# Nanobody substitutions against a RelE/ParE family toxin

The target is a RelE/ParE family toxin of a type II toxin-antitoxin system from Pseudomonadota.

Target sequence: MKIVWTDSAKDDLINIRQYLKQSVSLQYAMKVTREVGDEVTSLIQWRSKGTYVNELEELNLSQYRQLLAGQYRIVFERGDGEIFTIHMVCHTSRNLEALLRRRILSS

Starting nanobody, numbered sequentially along the chain: DVQLQASGGGSVQAGGSLRLSCVASQNIDRFIEIGWYRQVPGSQRERVALIDIIYEYYAGSVEGRFTISRDNAKNSIYLQMNNLKPEDSAVYYCRAEGENEYWGQGTQVTVSS

The two are predicted to dock like this:
């Protein structure tokens, strides 16, 4: 079982941490980072975890799933060979359809 | 104030190995990220390898040859550099991101053919 982070997903975390550090605190930014990381790591033990992403399931892209860590949504792809790819981390208030269009449905 | 002390540089023939160490004056769990940059005279510092709680980053030119690791008990990170090439010759700097940006002093790595 291997978890791979795309460059875009790593950038999402960097941006979230910088925003939270500036707007709340370093400690809170680190707490959120740990919560996201813990939720992703739970896939190692719970391989069936995650709900479908409705917008992608309607397109027969059922390999994509999502997790929630507090107020953050984590979109990942279940790939062949037990490779799970983390594609996006975003606040649950963000327009998911627009983000999916930019990140997953177009290159 | 945070102090970073880098060591482990030296001269080695191409194909050889070196291990860099960076010791922090406080618990490294307090940093959002920590890692290594390098600089060749006349160029800007470039990222080599970074680590945080979730993932590791490696520059494409070193991936598969360099490994970053941490030892929380010793407040340290390490860079294991294998299969060194003359192109890896540079001053290597330890950097941490926390409340502020912190840099260590450089350690010279020289790889001869």
């Amino acid at each position: 079982m291997k978890i791979v982070w795309t460059d875009s997903a790593k950038d999402d975390l960097i941006n979230i941490r910088q925003y939270l550090k500036q707007s709340v605190s370093l400690q809170y930014a680190m707490k959120v980072t740990r919560e996201v990381g813990d939720e992703v790591t739970s896939l190692i033990q719970w391989r069936s975890k995650g709900t479908y992403v409705n917008e992608l399931e309607e397109l027969n892209l059922s390999q994509y799933r999502q997790l929630l860590a507090g107020q953050y949504r984590i979109v990942f792809e279940r790939g062949d060979g037990e490779i799970f790819t983390i594609h996006m981390v975003c606040h649950t208030s963000r327009n998911l359809e627009a983000l999916l269009r930019r990140r997953i449905l177009s290159s | 104030d945070v102090q970073l002390q880098a060591s482990g540089g030296g001269s080695v023939q191409a194909g050889g190995s070196l291990r860099l160490s960076c010791v922090a004056s406080q618990n490294i769990d307090r940093f959002i990220e920590i890692g290594w940059y390098r600089q060749v005279p006349g160029s800007q510092r470039e990222r080599v390898a970074l680590i945080d709680i979730i993932y590791e980053y490696y520059a494409g030119s070193v991936e598969g040859r360099f490994t970053i690791s941490r030892d929380n008990a010793k407040n340290s990170i390490y860079l294991q550099m294998n299969n060194l090439k003359p192109e890896d010759s540079a001053v290597y700097y330890c950097r941490a991101e926390g409340e502020n940006e912190y840099w260590g002093q450089g350690t010279q790595v020289t790889v001869s053919s």

None of these binders has been made or tested, so all structures and binding effects are predictions.

1. The first mutant carries Y55D in the binder's CDR2. The parent, here the starting nanobody, has no reliable placement on the target, so Y55 has no assignable contacts. The mutant scores below the parent and is dropped. Its placement is also uncertain, but a short, charged side chain may be a poor substitute for the ring.

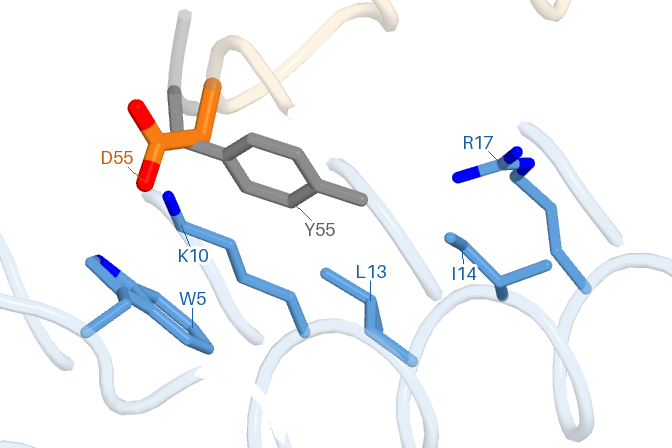
Y55D with target W5, K10, L13, I14 and R17, showing the old side chain in gray, the new one in orange and target residues in blue. Each close-up shows one of several predicted models, with close polar atoms joined by dashes; the description keeps to bonds found in a majority of the models.

2. R30F replaces a CDR1 arginine of unknown contacts with an aromatic residue. Predicted binding is about the same, and the parent stays. Trading the charge for a ring does not settle where the nanobody sits.

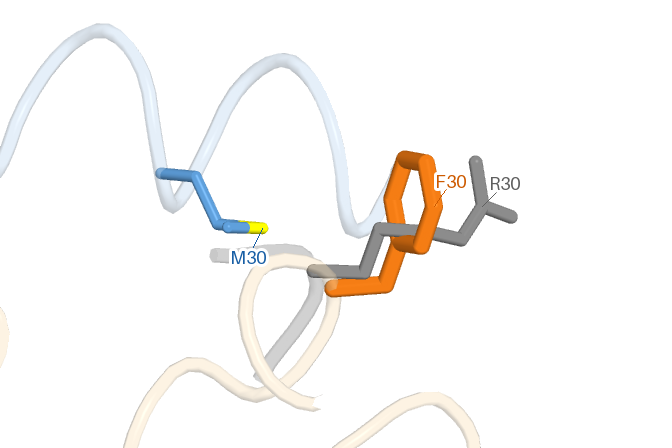
R30F shown with target M30.

3. G98D puts an acidic side chain on a CDR3 glycine with no defined partner. It is predicted to weaken binding and is discarded. The complex remains unresolved, so added charge, added bulk and lost backbone freedom are all possible causes.

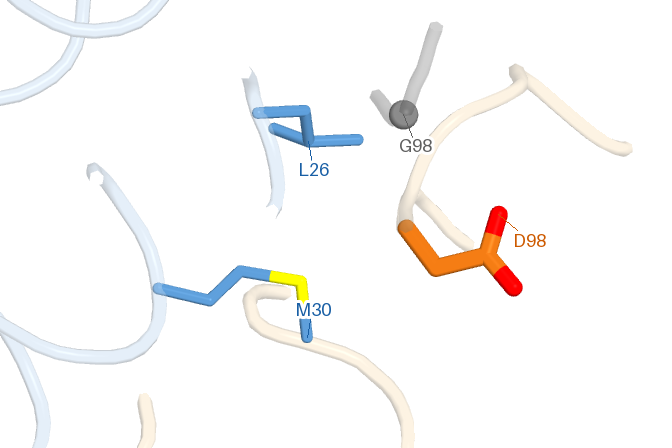
G98D shown with target L26 and M30.

4. G98S gives the same glycine a small, neutral side chain. This mutant scores level with the parent and is not kept. It has no dependable placement either, though the result suggests that glycine is not strictly required.

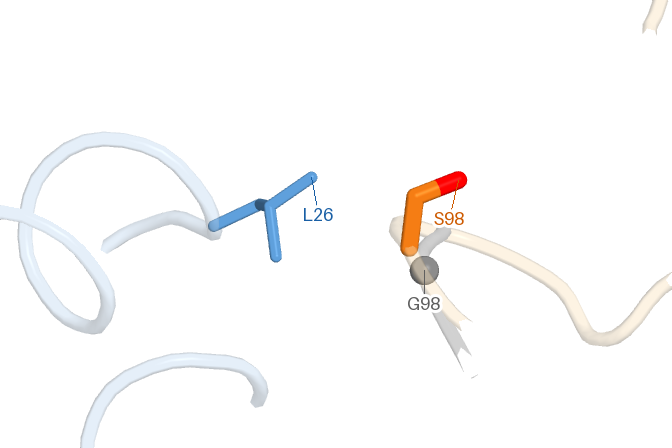
G98S shown with target L26.

5. R30K keeps a positive charge in CDR1, while E99R reverses a charge in CDR3; neither original residue has established contacts. Together they score below the parent and are dropped. With the binding mode still uncertain, the loss cannot be traced to either one.

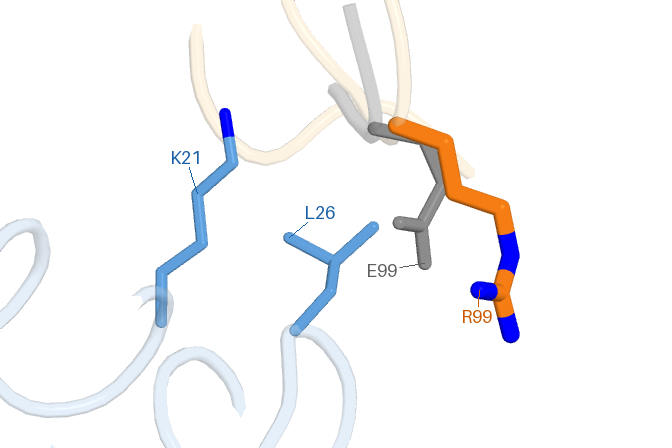
E99R shown with target K21 and L26.

6. G98L tries a bulky hydrophobic residue at the CDR3 glycine. Binding is predicted to weaken, so glycine stays. There are no trustworthy contacts to read, but the results for serine, aspartate and leucine suggest that this position prefers something small and uncharged.

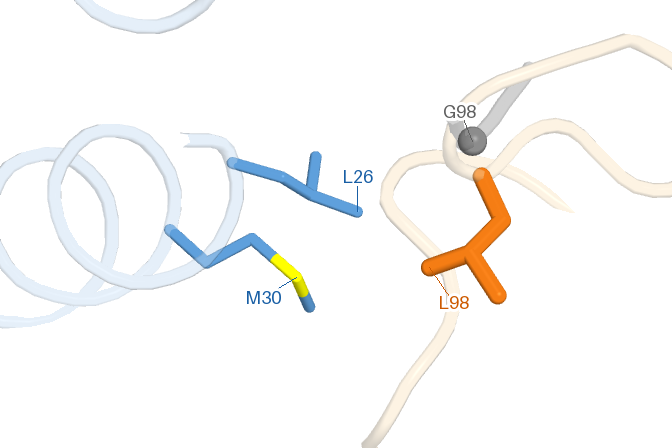
G98L shown with target L26 and M30.

7. F31G removes a ring from CDR1 and I53V shortens a CDR2 side chain, both at positions without defined partners. The pair scores below the parent and is set aside. Lost hydrophobic surface could be responsible, although the modelled complex is too uncertain to show it.

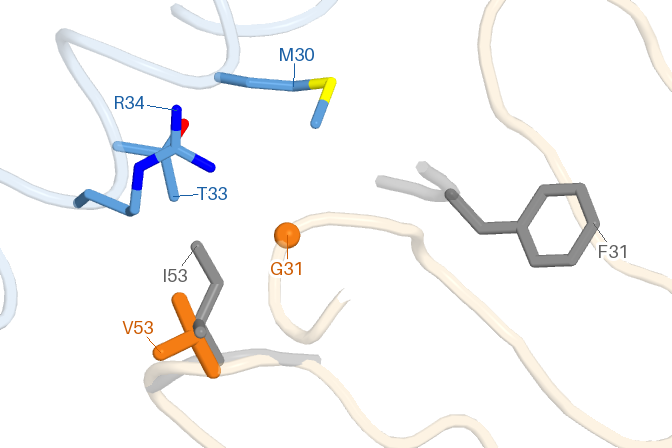
I53V and F31G shown with target M30, T33 and R34.

8. I32L in CDR1 and I54V in CDR2 alter two isoleucines whose contacts are unknown. The mutant scores above the parent and replaces it, and the nanobody now has a credible position on the target. Binder L32 rests against target R17, L26 and M30, while binder V54 fits among target W5, L13, T33 and G37. Moving a branch and removing a methyl group may improve the fit to this largely helical surface, but neither substitution can be credited alone.

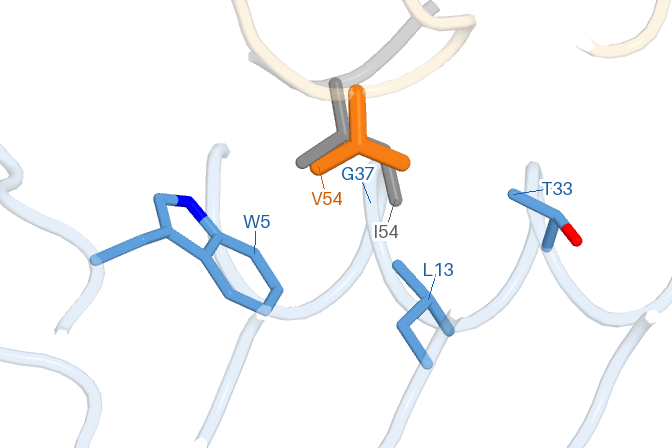
I54V shown with target W5, L13, T33 and G37.

9. F31S puts serine in place of a CDR1 phenylalanine that only grazes target M30. It is predicted to weaken binding and is rejected. The nanobody loses its defined placement, which so slight a contact hardly explains; perhaps the ring supports the shape of the loop.

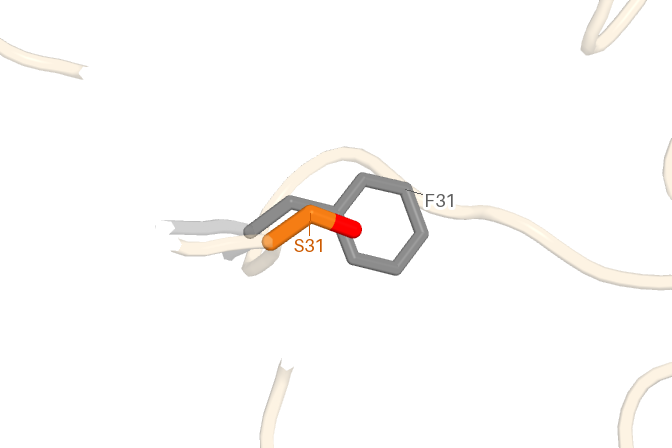
F31S, with no target residue near enough to be drawn.

10. Y55F removes the hydroxyl from a CDR2 tyrosine lying against target K10. The substitution is predicted to strengthen binding and is carried forward. F55 contacts target W5, L13 and I14 as well as K10, probably because a ring without a hydroxyl settles more easily into this hydrophobic patch. Elsewhere, binder L32 reaches target A29 and binder E56 gains a backbone hydrogen bond with target K10, while binder I53 loses its contact with target M30.

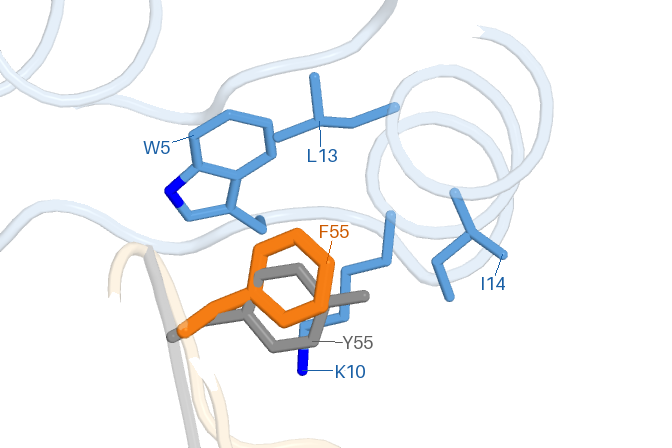
Y55F shown with target W5, K10, L13 and I14.

11. I53L changes the branching of a CDR2 residue that sits against target T33 and R34. Predicted binding hardly moves, so isoleucine stays. Leucine keeps only the R34 contact, suggesting that exact shape matters little here.

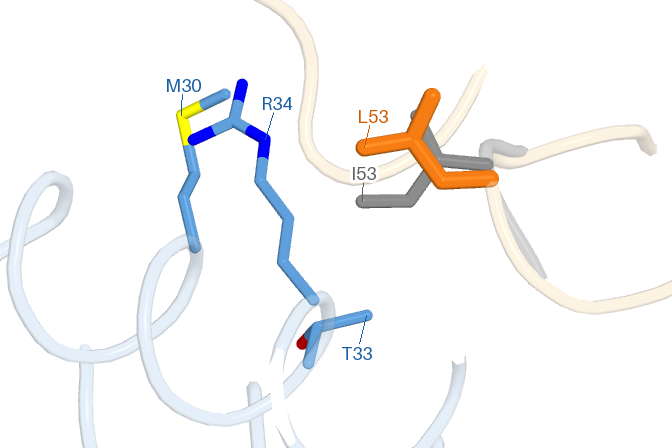
I53L shown with target M30, T33 and R34.

12. D52K and Y57W come together in CDR2. In the parent, D52 lies against target R17 and forms a salt bridge with it, while Y57 brushes target K10. The mutant scores below the parent and is dropped. K52 still touches R17 and makes a backbone hydrogen bond with it, but two positive charges now sit close together. W57 has no consistent contact, and binder L32 loses target A29. Replacing attraction with repulsion is the likeliest cause, though D52K is not tested alone.

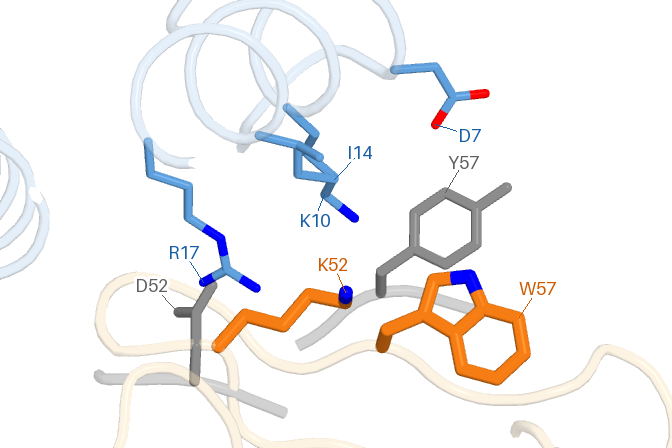
D52K and Y57W shown with target D7, K10, I14 and R17.

13. F55K is paired with G98D. The parent's F55 nestles among target W5, K10, L13 and I14, and its G98 makes a backbone hydrogen bond with target K21. This mutant scores far below the parent and is discarded. It can no longer be placed reliably. A charge probably suits the hydrophobic patch poorly, in line with Y55D, but G98D was unfavorable by itself in the starting design, so both may contribute.

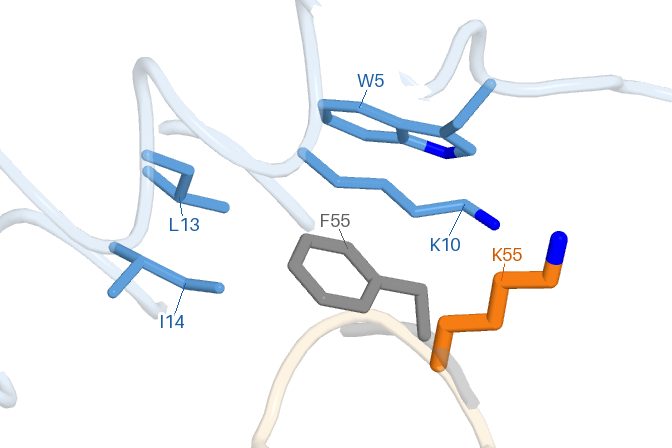
F55K shown with target W5, K10, L13 and I14.

14. F31Y adds a hydroxyl to the ring that skims target M30, and I53V trims the residue touching target T33 and R34. The result is about even with the parent, which stays. Y31 keeps the faint M30 contact, while V53 retains only a light touch on T33. Since valine is tolerated here, the earlier loss with F31G and I53V may owe more to the missing ring, as F31S also suggests.

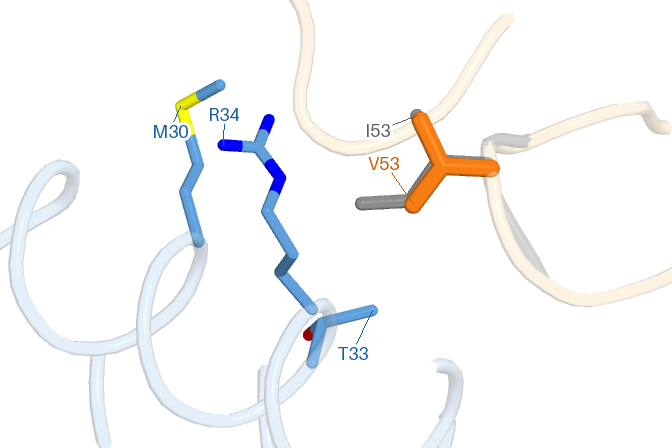
I53V shown with target M30, T33 and R34.

15. N100S shortens a CDR3 residue in marginal contact with target K21. No real change in binding is predicted, and asparagine is retained. Serine makes the same slight contact, as might be expected at the edge of the interface.

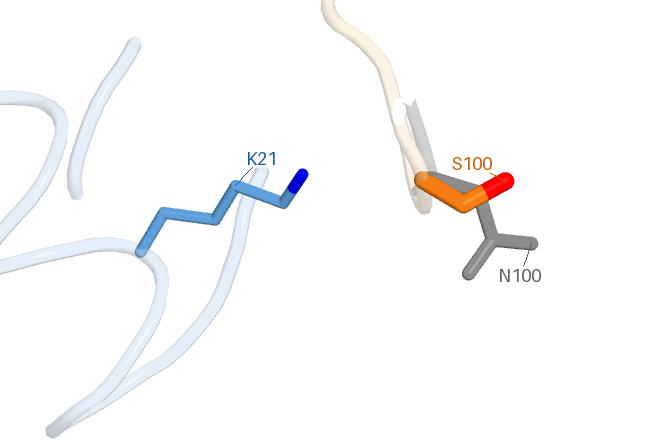
N100S shown with target K21.

16. Y57E puts an acid in place of the CDR2 tyrosine that brushes target K10. It scores on a par with the parent and is not adopted. E57 makes fuller contact with K10, and binder L32 picks up target K21. However, E57 also lies near the negative charge of target D11, which may cancel any benefit.

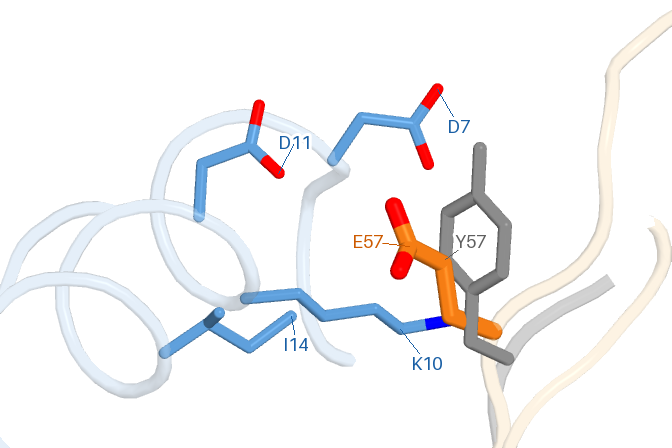
Y57E shown with target D7, K10, D11 and I14.

17. Y57S replaces that same tyrosine beside target K10 with a small polar residue. The mutant scores above the parent and is kept. S57 still touches K10 only lightly, while over in CDR3, binder E99 gains a hydrogen bond to target Q27. Serine may help by avoiding both bulk and charge, but its own contacts do not explain the gain.

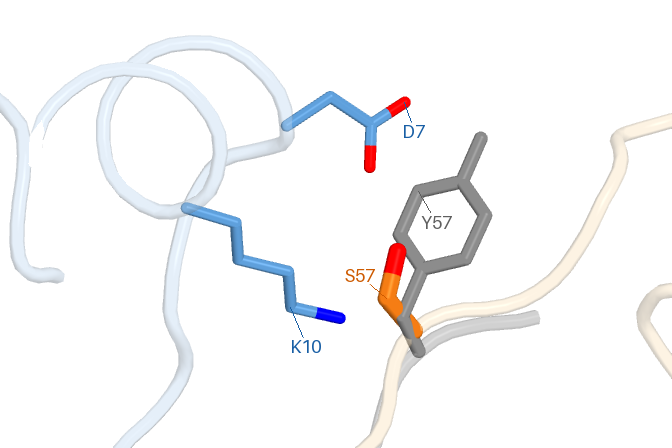
Y57S shown with target D7 and K10.

The best design combines I32L, I54V, Y55F and Y57S. It scores far above the starting nanobody, and its interface is predicted with confidence.

Final sequence: DVQLQASGGGSVQAGGSLRLSCVASQNIDRFLEIGWYRQVPGSQRERVALIDIVFESYAGSVEGRFTISRDNAKNSIYLQMNNLKPEDSAVYYCRAEGENEYWGQGTQVTVSS

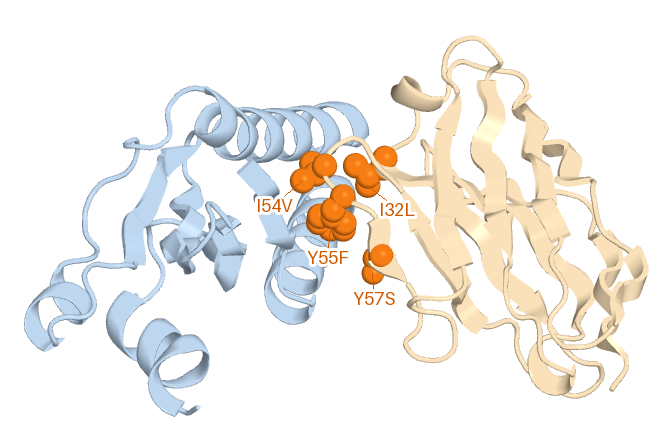
The final complex, with the target in pale blue, the binder in pale orange and the side chains that differ from the start as orange spheres.

Against this target, the predictions favor a hydrophobic center of well-fitted side chains. Binder L32 lies against target R17, K21, L26, A29 and M30, and binder V54 against target W5, L13, T33 and G37; these two are supported only as a pair. Position 55 does best with phenylalanine, facing target W5, K10, L13 and I14. Position 53, next to target T33 and R34, appears to accept isoleucine, leucine or valine, while position 31 seems to need an aromatic ring despite making little contact.

Around that center, the modelled interface pairs binder acids with target bases: E33 and D52 form salt bridges with R17, and E97 with K21. Hydrogen bonds link binder E56, G98 and E99 to target K10, K21 and Q27, respectively. Within the binder, the predictions favor serine at 57 and a small, neutral residue at 98. They argue against a charge at 55, a positive residue at 52, aspartate or leucine at 98, and removal of the ring at 31.